The target is a regulatory protein.

Target sequence: MGFKKLPDSELKVMKFIWGLEKKVASGEVVEAMKQTYGWNKNTTLTILSKLAKKNYLYSQKTSKCTYYTIAVREKDYLKVETKKFFSFFIIIL

Starting minibinder sequence: SLAAAITAATKVAIFIAKNAPKLIKIINSSDEEGSEDEKKENMRLLKEFFSLYQTFEREVKALQ

A model of the two together, with the target as the first chain:
């Protein structure tokens, strides 16, 4: 296959963050993933770091915690993934 | 299961058959085009397609 998309774990975190209208503290994400999927803190923090490295999130460290804001909007992610599907499909045909 | 994968593939195919022109238009359009109602409907369509495709991929992966 020629195109990659976010792994399911990363997408689960992004879906939570995309549902918010403002920046989110890392602790809020940790709690949400624990409640929804039973993930431990380090799992969630690793995924947040990966999303920031991939430029899906912007991170801001403060003396108290790390905050994240959206760099890739849900609409833009969905458009890119749909376009990859059609481009892939056209190449095969 | 195989039956689940076939069902998921069928749902994706039907969705594409019904909606491909609109999906292609959404992909090629500017974010700032259309009314708020049109933008909302476009987002709904994109989310539905993505969900159907994810289900298909998951069922195929489960066969491997």
């Amino acid at each position: 296959m020629g195109f990659k998309k976010l792994p399911d774990s990363e997408l689960k975190v992004m879906k939570f963050i995309w549902g918010l209208e403002k920046k989110v503290a890392s602790g809020e994400v940790v709690e949400a993933m624990k409640q929804t999927y039973g993930w431990n803190k380090n799992t969630t923090l690793t995924i947040l770091s990966k999303l920031a490295k991939k430029n899906y999130l912007y991170s801001q460290k403060t003396s108290k915690c790390t905050y994240y804001t959206i760099a890739v909007r849900e609409k833009d992610y969905l458009k890119v993934e749909t376009k990859k599907f059609f481009s892939f499909f056209i190449i095969i045909l | 299961s195989l039956a689940a994968a076939i069902t998921a593939a069928t749902k994706v195919a039907i969705f594409i058959a019904k909606n491909a022109p609109k999906l292609i238009k959404i992909i090629n359009s500017s974010d700032e085009e259309g009314s708020e109602d049109e933008k909302k409907e476009n987002m709904r369509l994109l989310k539905e397609f993505f969900s159907l495709y994810q289900t298909f991929e998951r069922e195929v992966k489960a066969l491997q």

All structures and binding outcomes described here were computed, and none was measured.

## Trial 1: D31Q+K47L

D31Q+K47L ranked worse than the starting design, which remained the baseline. Binder Asp31, in the loop, had formed salt bridges with target Arg73 and Lys79, despite lying near target Asp76. Binder Lys47, on helix 2, had paired with target Glu74. The variant could not be placed reliably on the target. Losing the charge pairs is a plausible cause, but neither substitution can be singled out.

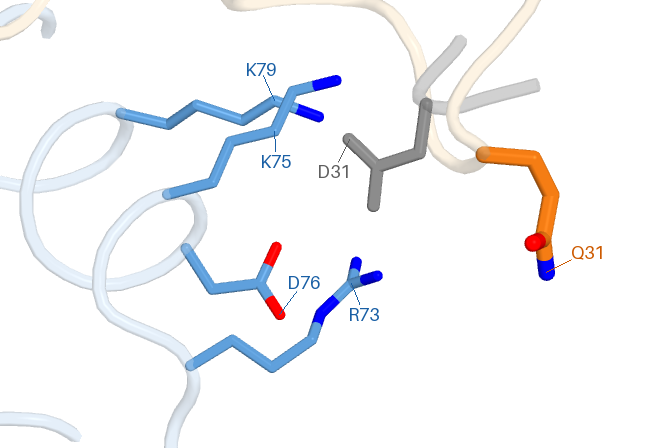
D31Q beside target Arg73, Asp76 and Lys79, with the old side chain gray, the new one orange and target residues blue. The close-ups each come from a single predicted structure, whose polar contacts are dashed; the discussion ignores those that don't recur across predictions.

## Trial 2: L46S

L46S, on helix 2, left the ranking essentially unchanged and was not kept. Leucine had rested against target Leu78 and Thr82, whereas serine reached only Leu78. Binder Val12 and Ile16 picked up target Phe89, perhaps compensating, while binder Asp31 traded its salt bridge to target Lys79 for contact with Lys75.

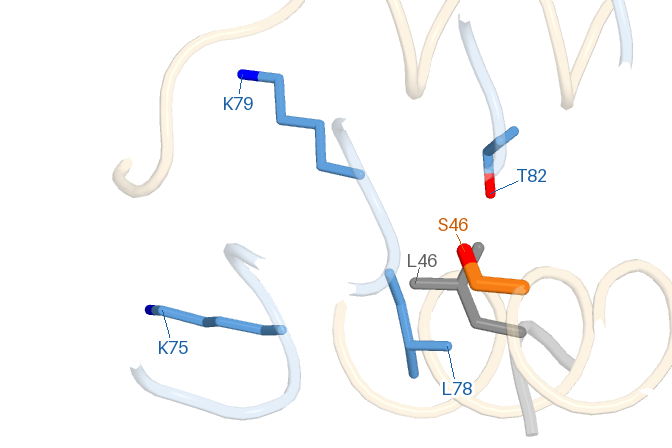
L46S with target Leu78 and Thr82.

## Trial 3: M43D

With M43D, the design was predicted to bind worse, and the baseline stood. This helix 2 methionine had lain against target Lys75. Aspartate might seem a natural partner for lysine, but no dependable complex emerged. Nonpolar contact along the lysine's stem may matter more here than an opposite charge.

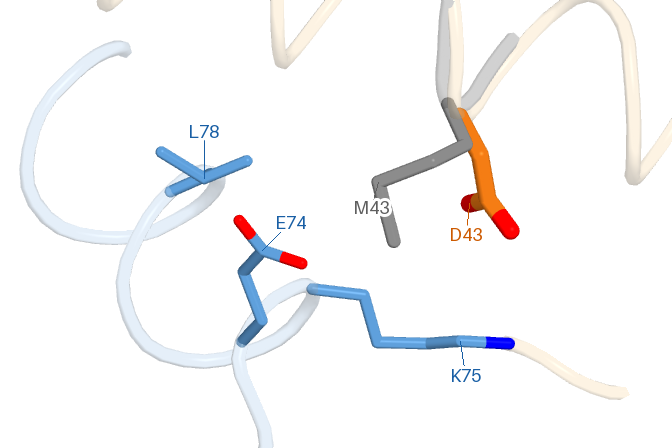
M43D with target Glu74, Lys75 and Leu78.

## Trial 4: D31R+Q54Y

The pair D31R+Q54Y ranked worse and was dropped. Its binding geometry was uncertain, but arginine would put positive charge where binder Asp31 had paired with target Arg73 and Lys79. Binder Gln54, on helix 2, had only grazed target Asp8, Leu11 and Lys15. As in trial 1, losing the loop's acid may have hurt, although the second substitution again clouds the reading.

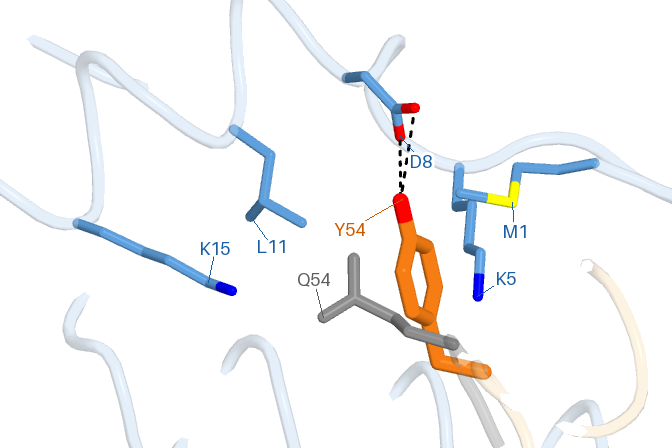
Q54Y with target Asp8, Leu11 and Lys15.

## Trial 5: E57W

E57W made no appreciable difference to predicted binding, so glutamate stayed. This helix 2 position gave up a salt bridge with target Lys5 for contact with target Phe88, and binder Val12 and Ile16 met target Phe85 and Phe86, respectively. The added hydrophobic contact may have roughly repaid the lost charge pair.

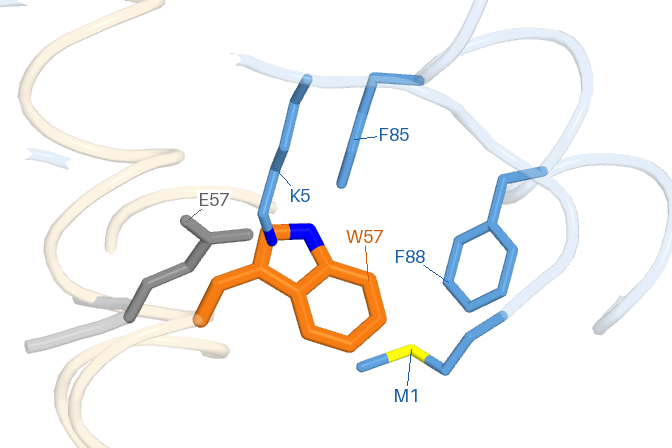
E57W with target Lys5, Phe85 and Phe88.

## Trial 6: I27L

On helix 1, I27L ranked about level with the baseline and was not carried forward. Leucine kept isoleucine's contacts with target Thr82 and Lys83, added Lys79 and Phe86, and made a backbone hydrogen bond to Lys83. Packing also increased elsewhere, but binder Asp31 lost its salt bridge to target Lys79, possibly offsetting these gains.

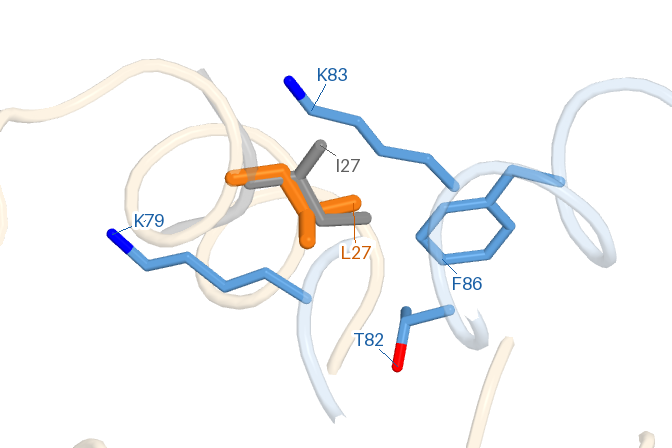
I27L with target Lys79, Thr82, Lys83 and Phe86.

## Trial 7: F49Y

F49Y was predicted to bind worse and was set aside. The helix 2 phenylalanine had sat against target Thr82 and Phe85, and the tyrosine variant had no well-defined placement. Tyrosine adds only a hydroxyl, which may have been crowded or buried without a hydrogen-bonding partner.

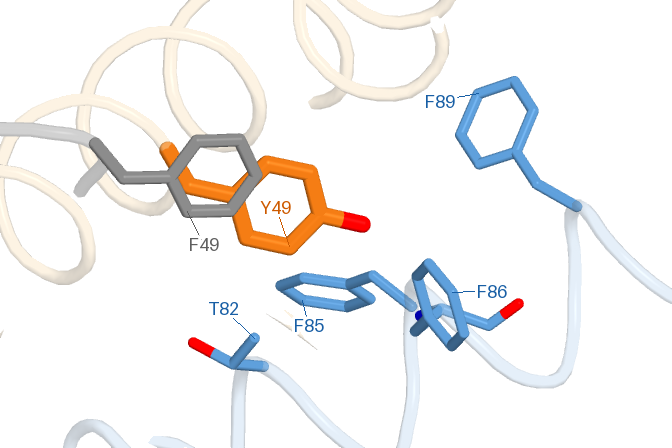
F49Y with target Thr82, Phe85, Phe86 and Phe89.

## Trial 8: Y53Q

Y53Q ranked far better and became the baseline. Glutamine, on helix 2, contacted target Phe85 just as tyrosine had. The new contacts appeared on helix 1, where binder Ala9 reached target Phe89 and binder Val12 reached both Phe85 and Phe89. One reading is that the bulky tyrosine had held helix 1 away from these rings, and the slimmer, more flexible glutamine let it settle.

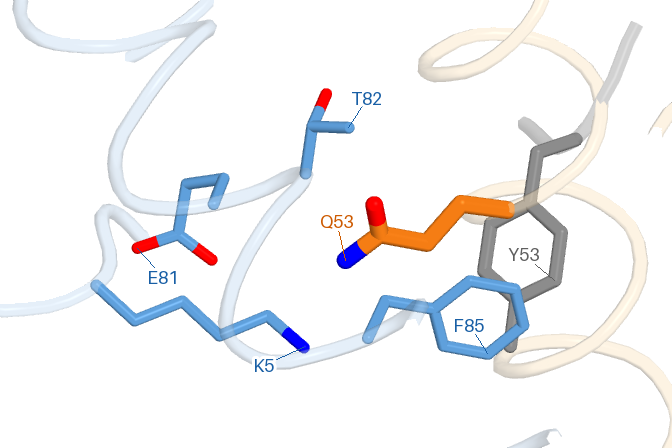
Y53Q with target Glu81, Thr82 and Phe85.

## Trial 9: V12Y+Q53W

Predicted binding was far worse with V12Y+Q53W, so the Y53Q baseline held. Binder Val12 had touched target Phe85 and Phe89, and binder Gln53 had shared Phe85. With large aromatics at both positions, no credible binding arrangement was found. Crowding around Phe85 would fit trial 8, although either substitution could be responsible.

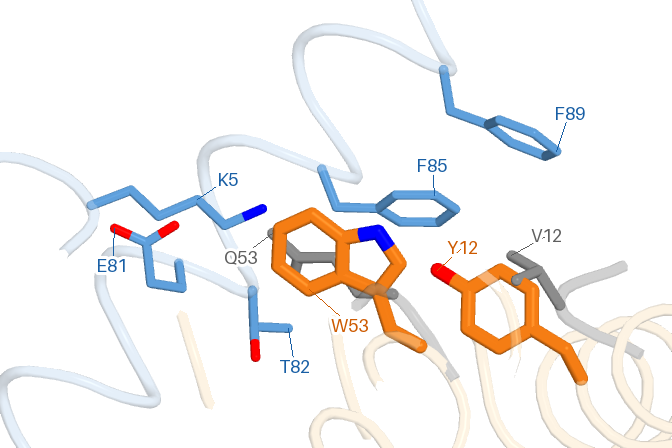
V12Y+Q53W with target Glu81, Thr82, Phe85 and Phe89.

## Trial 10: L46F

L46F ranked far worse than the baseline and was discarded. Phenylalanine retained leucine's contacts with target Leu78 and Thr82 and added Lys79, so the contacts alone do not explain the drop. Since serine was tolerated on the earlier baseline, this position may accept a smaller side chain more readily than a large, rigid one.

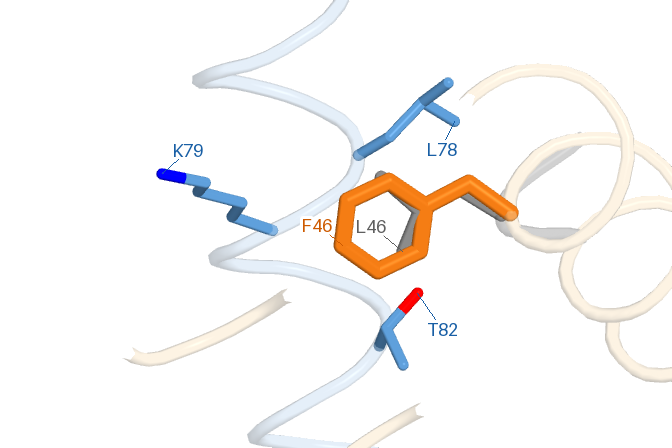
L46F with target Leu78, Lys79 and Thr82.

## Trial 11: A9F

The A9F variant was predicted to bind about as well as the baseline, and alanine was retained. The new ring on helix 1 kept contact with target Phe89 and extended to target Leu93, but binder Phe56 lost touch with Phe89. One binder ring may simply have displaced another.

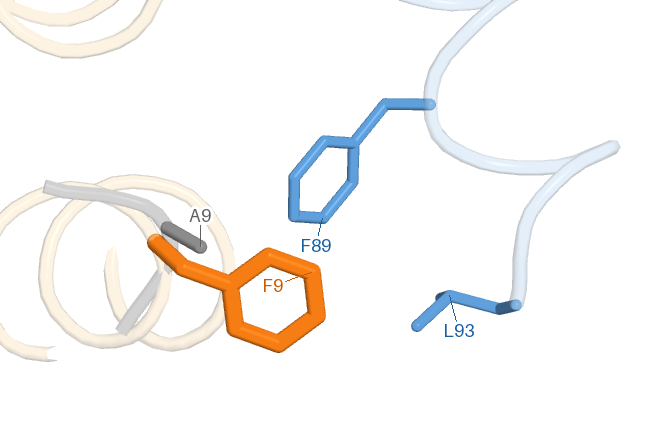
A9F with target Phe89 and Leu93.

## Trial 12: G34E+K47R

Together, G34E+K47R ranked better, and both joined Y53Q in the baseline. In the binder's loop, Gly34 had lacked a consistent partner, whereas Glu34 formed a salt bridge with target Lys75. Binder Arg47 preserved the bridge to target Glu74, which binder Met43 now also touched. The new charge pair is an appealing explanation, but neither substitution was tested alone.

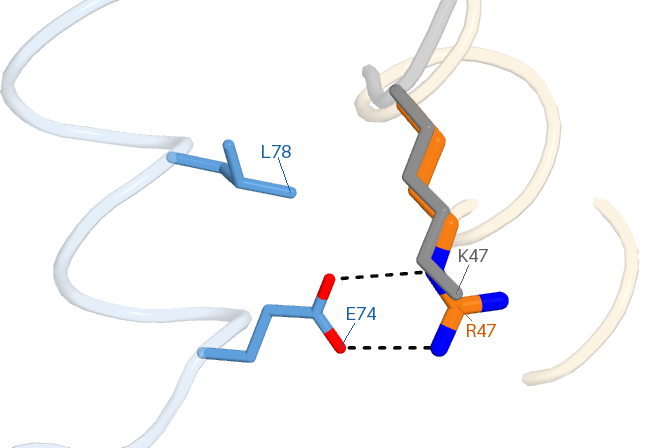
K47R with target Glu74 and Leu78.

## Trial 13: F49I

The ranking hardly moved with F49I, which was not adopted. Isoleucine held on to target Thr82 but lost Phe85. Helix 1 contacts shifted too: binder Ile16, Leu23 and Ile27 gained target Ile90, Phe86 and Lys79, respectively, while its alanines lost contacts with target Phe86 and Phe89. These changes may have balanced out, and the contrast with tyrosine suggests a preference for a wholly nonpolar side chain.

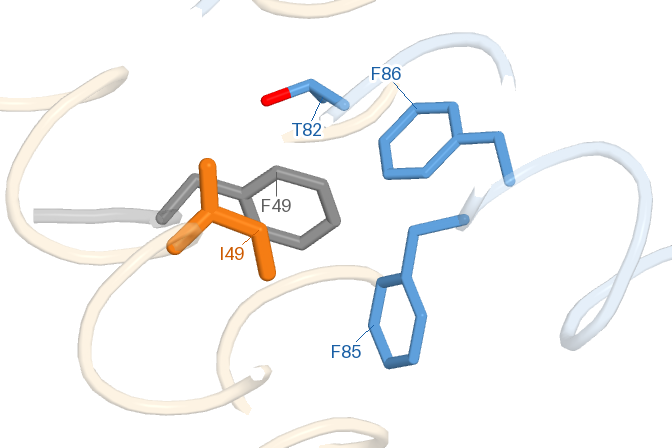
F49I with target Thr82, Phe85 and Phe86.

## Trial 14: A9E+F49L

A9E+F49L was predicted to bind worse, leaving the baseline unchanged. Binder Glu9 only brushed target Phe89, where alanine had packed, and binder Leu49 kept target Thr82 but lost Phe85. Helix 1 contacts with target Phe86 were also reshuffled. Isoleucine had lost Phe85 without penalty, which casts suspicion on the charge beside Phe89, but leucine's different shape could also be responsible.

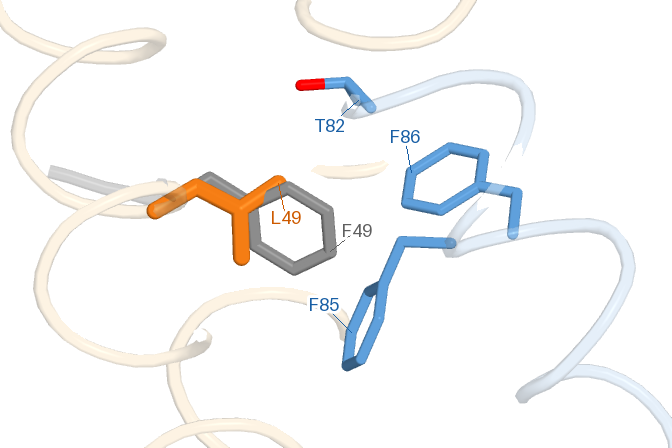
F49L with target Thr82, Phe85 and Phe86.

## Trial 15: V12G

With V12G the design ranked far worse, so valine stayed. Glycine made no lasting contact where valine had met target Phe85 and Phe89, and binder Ala9, Ala13 and Phe56 all lost Phe89 as well. Valine probably supports this whole hydrophobic cluster, and glycine may also have loosened helix 1.

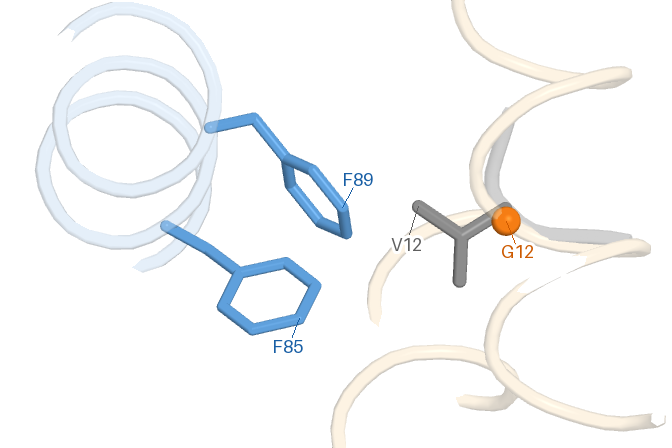
V12G with target Phe85 and Phe89.

## Trial 16: I27W

I27W was predicted to bind better and entered the baseline. Isoleucine had touched target Thr82 and Lys83; tryptophan also covered Lys79 and Phe86 and hydrogen-bonded to Thr82. Binder Ile26, Phe49 and Phe50 gained target Lys79, Phe86 and Thr82, respectively, while binder Ala20 and Ile24 lost Phe86. Leucine had reached the same residues as tryptophan without benefit, albeit on an earlier baseline, so the indole's broad face or its hydrogen bond may have made the difference.

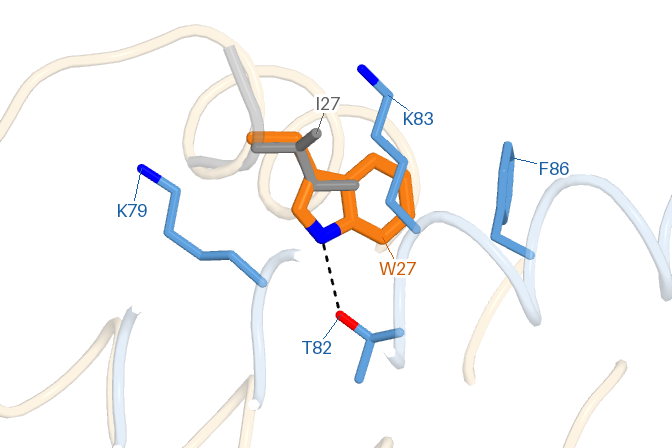
I27W with target Lys79, Thr82, Lys83 and Phe86.

## What the predictions favor

The best design carried I27W+G34E+K47R+Y53Q and ranked far better than the start, with a confidently modelled interface.

Final sequence: SLAAAITAATKVAIFIAKNAPKLIKIWNSSDEEESEDEKKENMRLLREFFSLQQTFEREVKALQ

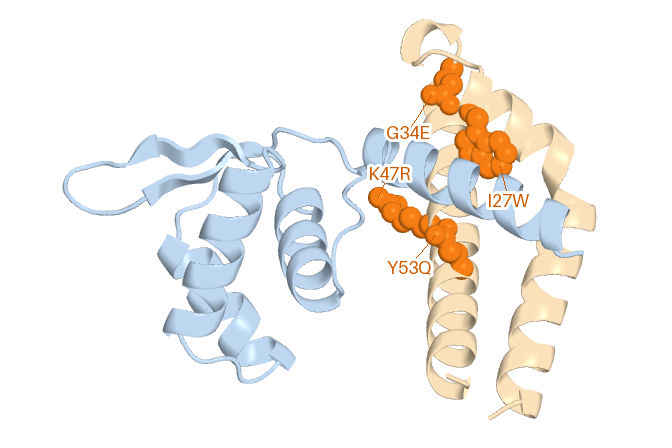
The final complex, with the target pale blue, the binder pale orange and the side chains of I27W+G34E+K47R+Y53Q as orange spheres.

The predictions favor a close, uncrowded fit around target Phe85 and Phe89. On the binder, that means valine at 12 and glutamine rather than a large aromatic at 53, supported by Ala9, Ala13, Ile16 and Phe56. Along target Leu78 to Phe86, they favor tryptophan at binder position 27, nothing bulkier than leucine at 46, and phenylalanine or isoleucine at 49. Binder Phe50 also made broad contact, from target Leu11 to Tyr77 and Leu78, though it was never varied.

Around target Arg73, Glu74 and Lys75, the predictions favor complementary charges, with acids at binder positions 31 and 34, a base at 47 and nonpolar Met43 alongside. They argue against glycine at 12, aspartate at 43, phenylalanine at 46 and tyrosine at 49. On the weaker evidence of paired substitutions, they also discourage an acid at 9, an aromatic at 12 and removal of the salt bridges at 31 and 47.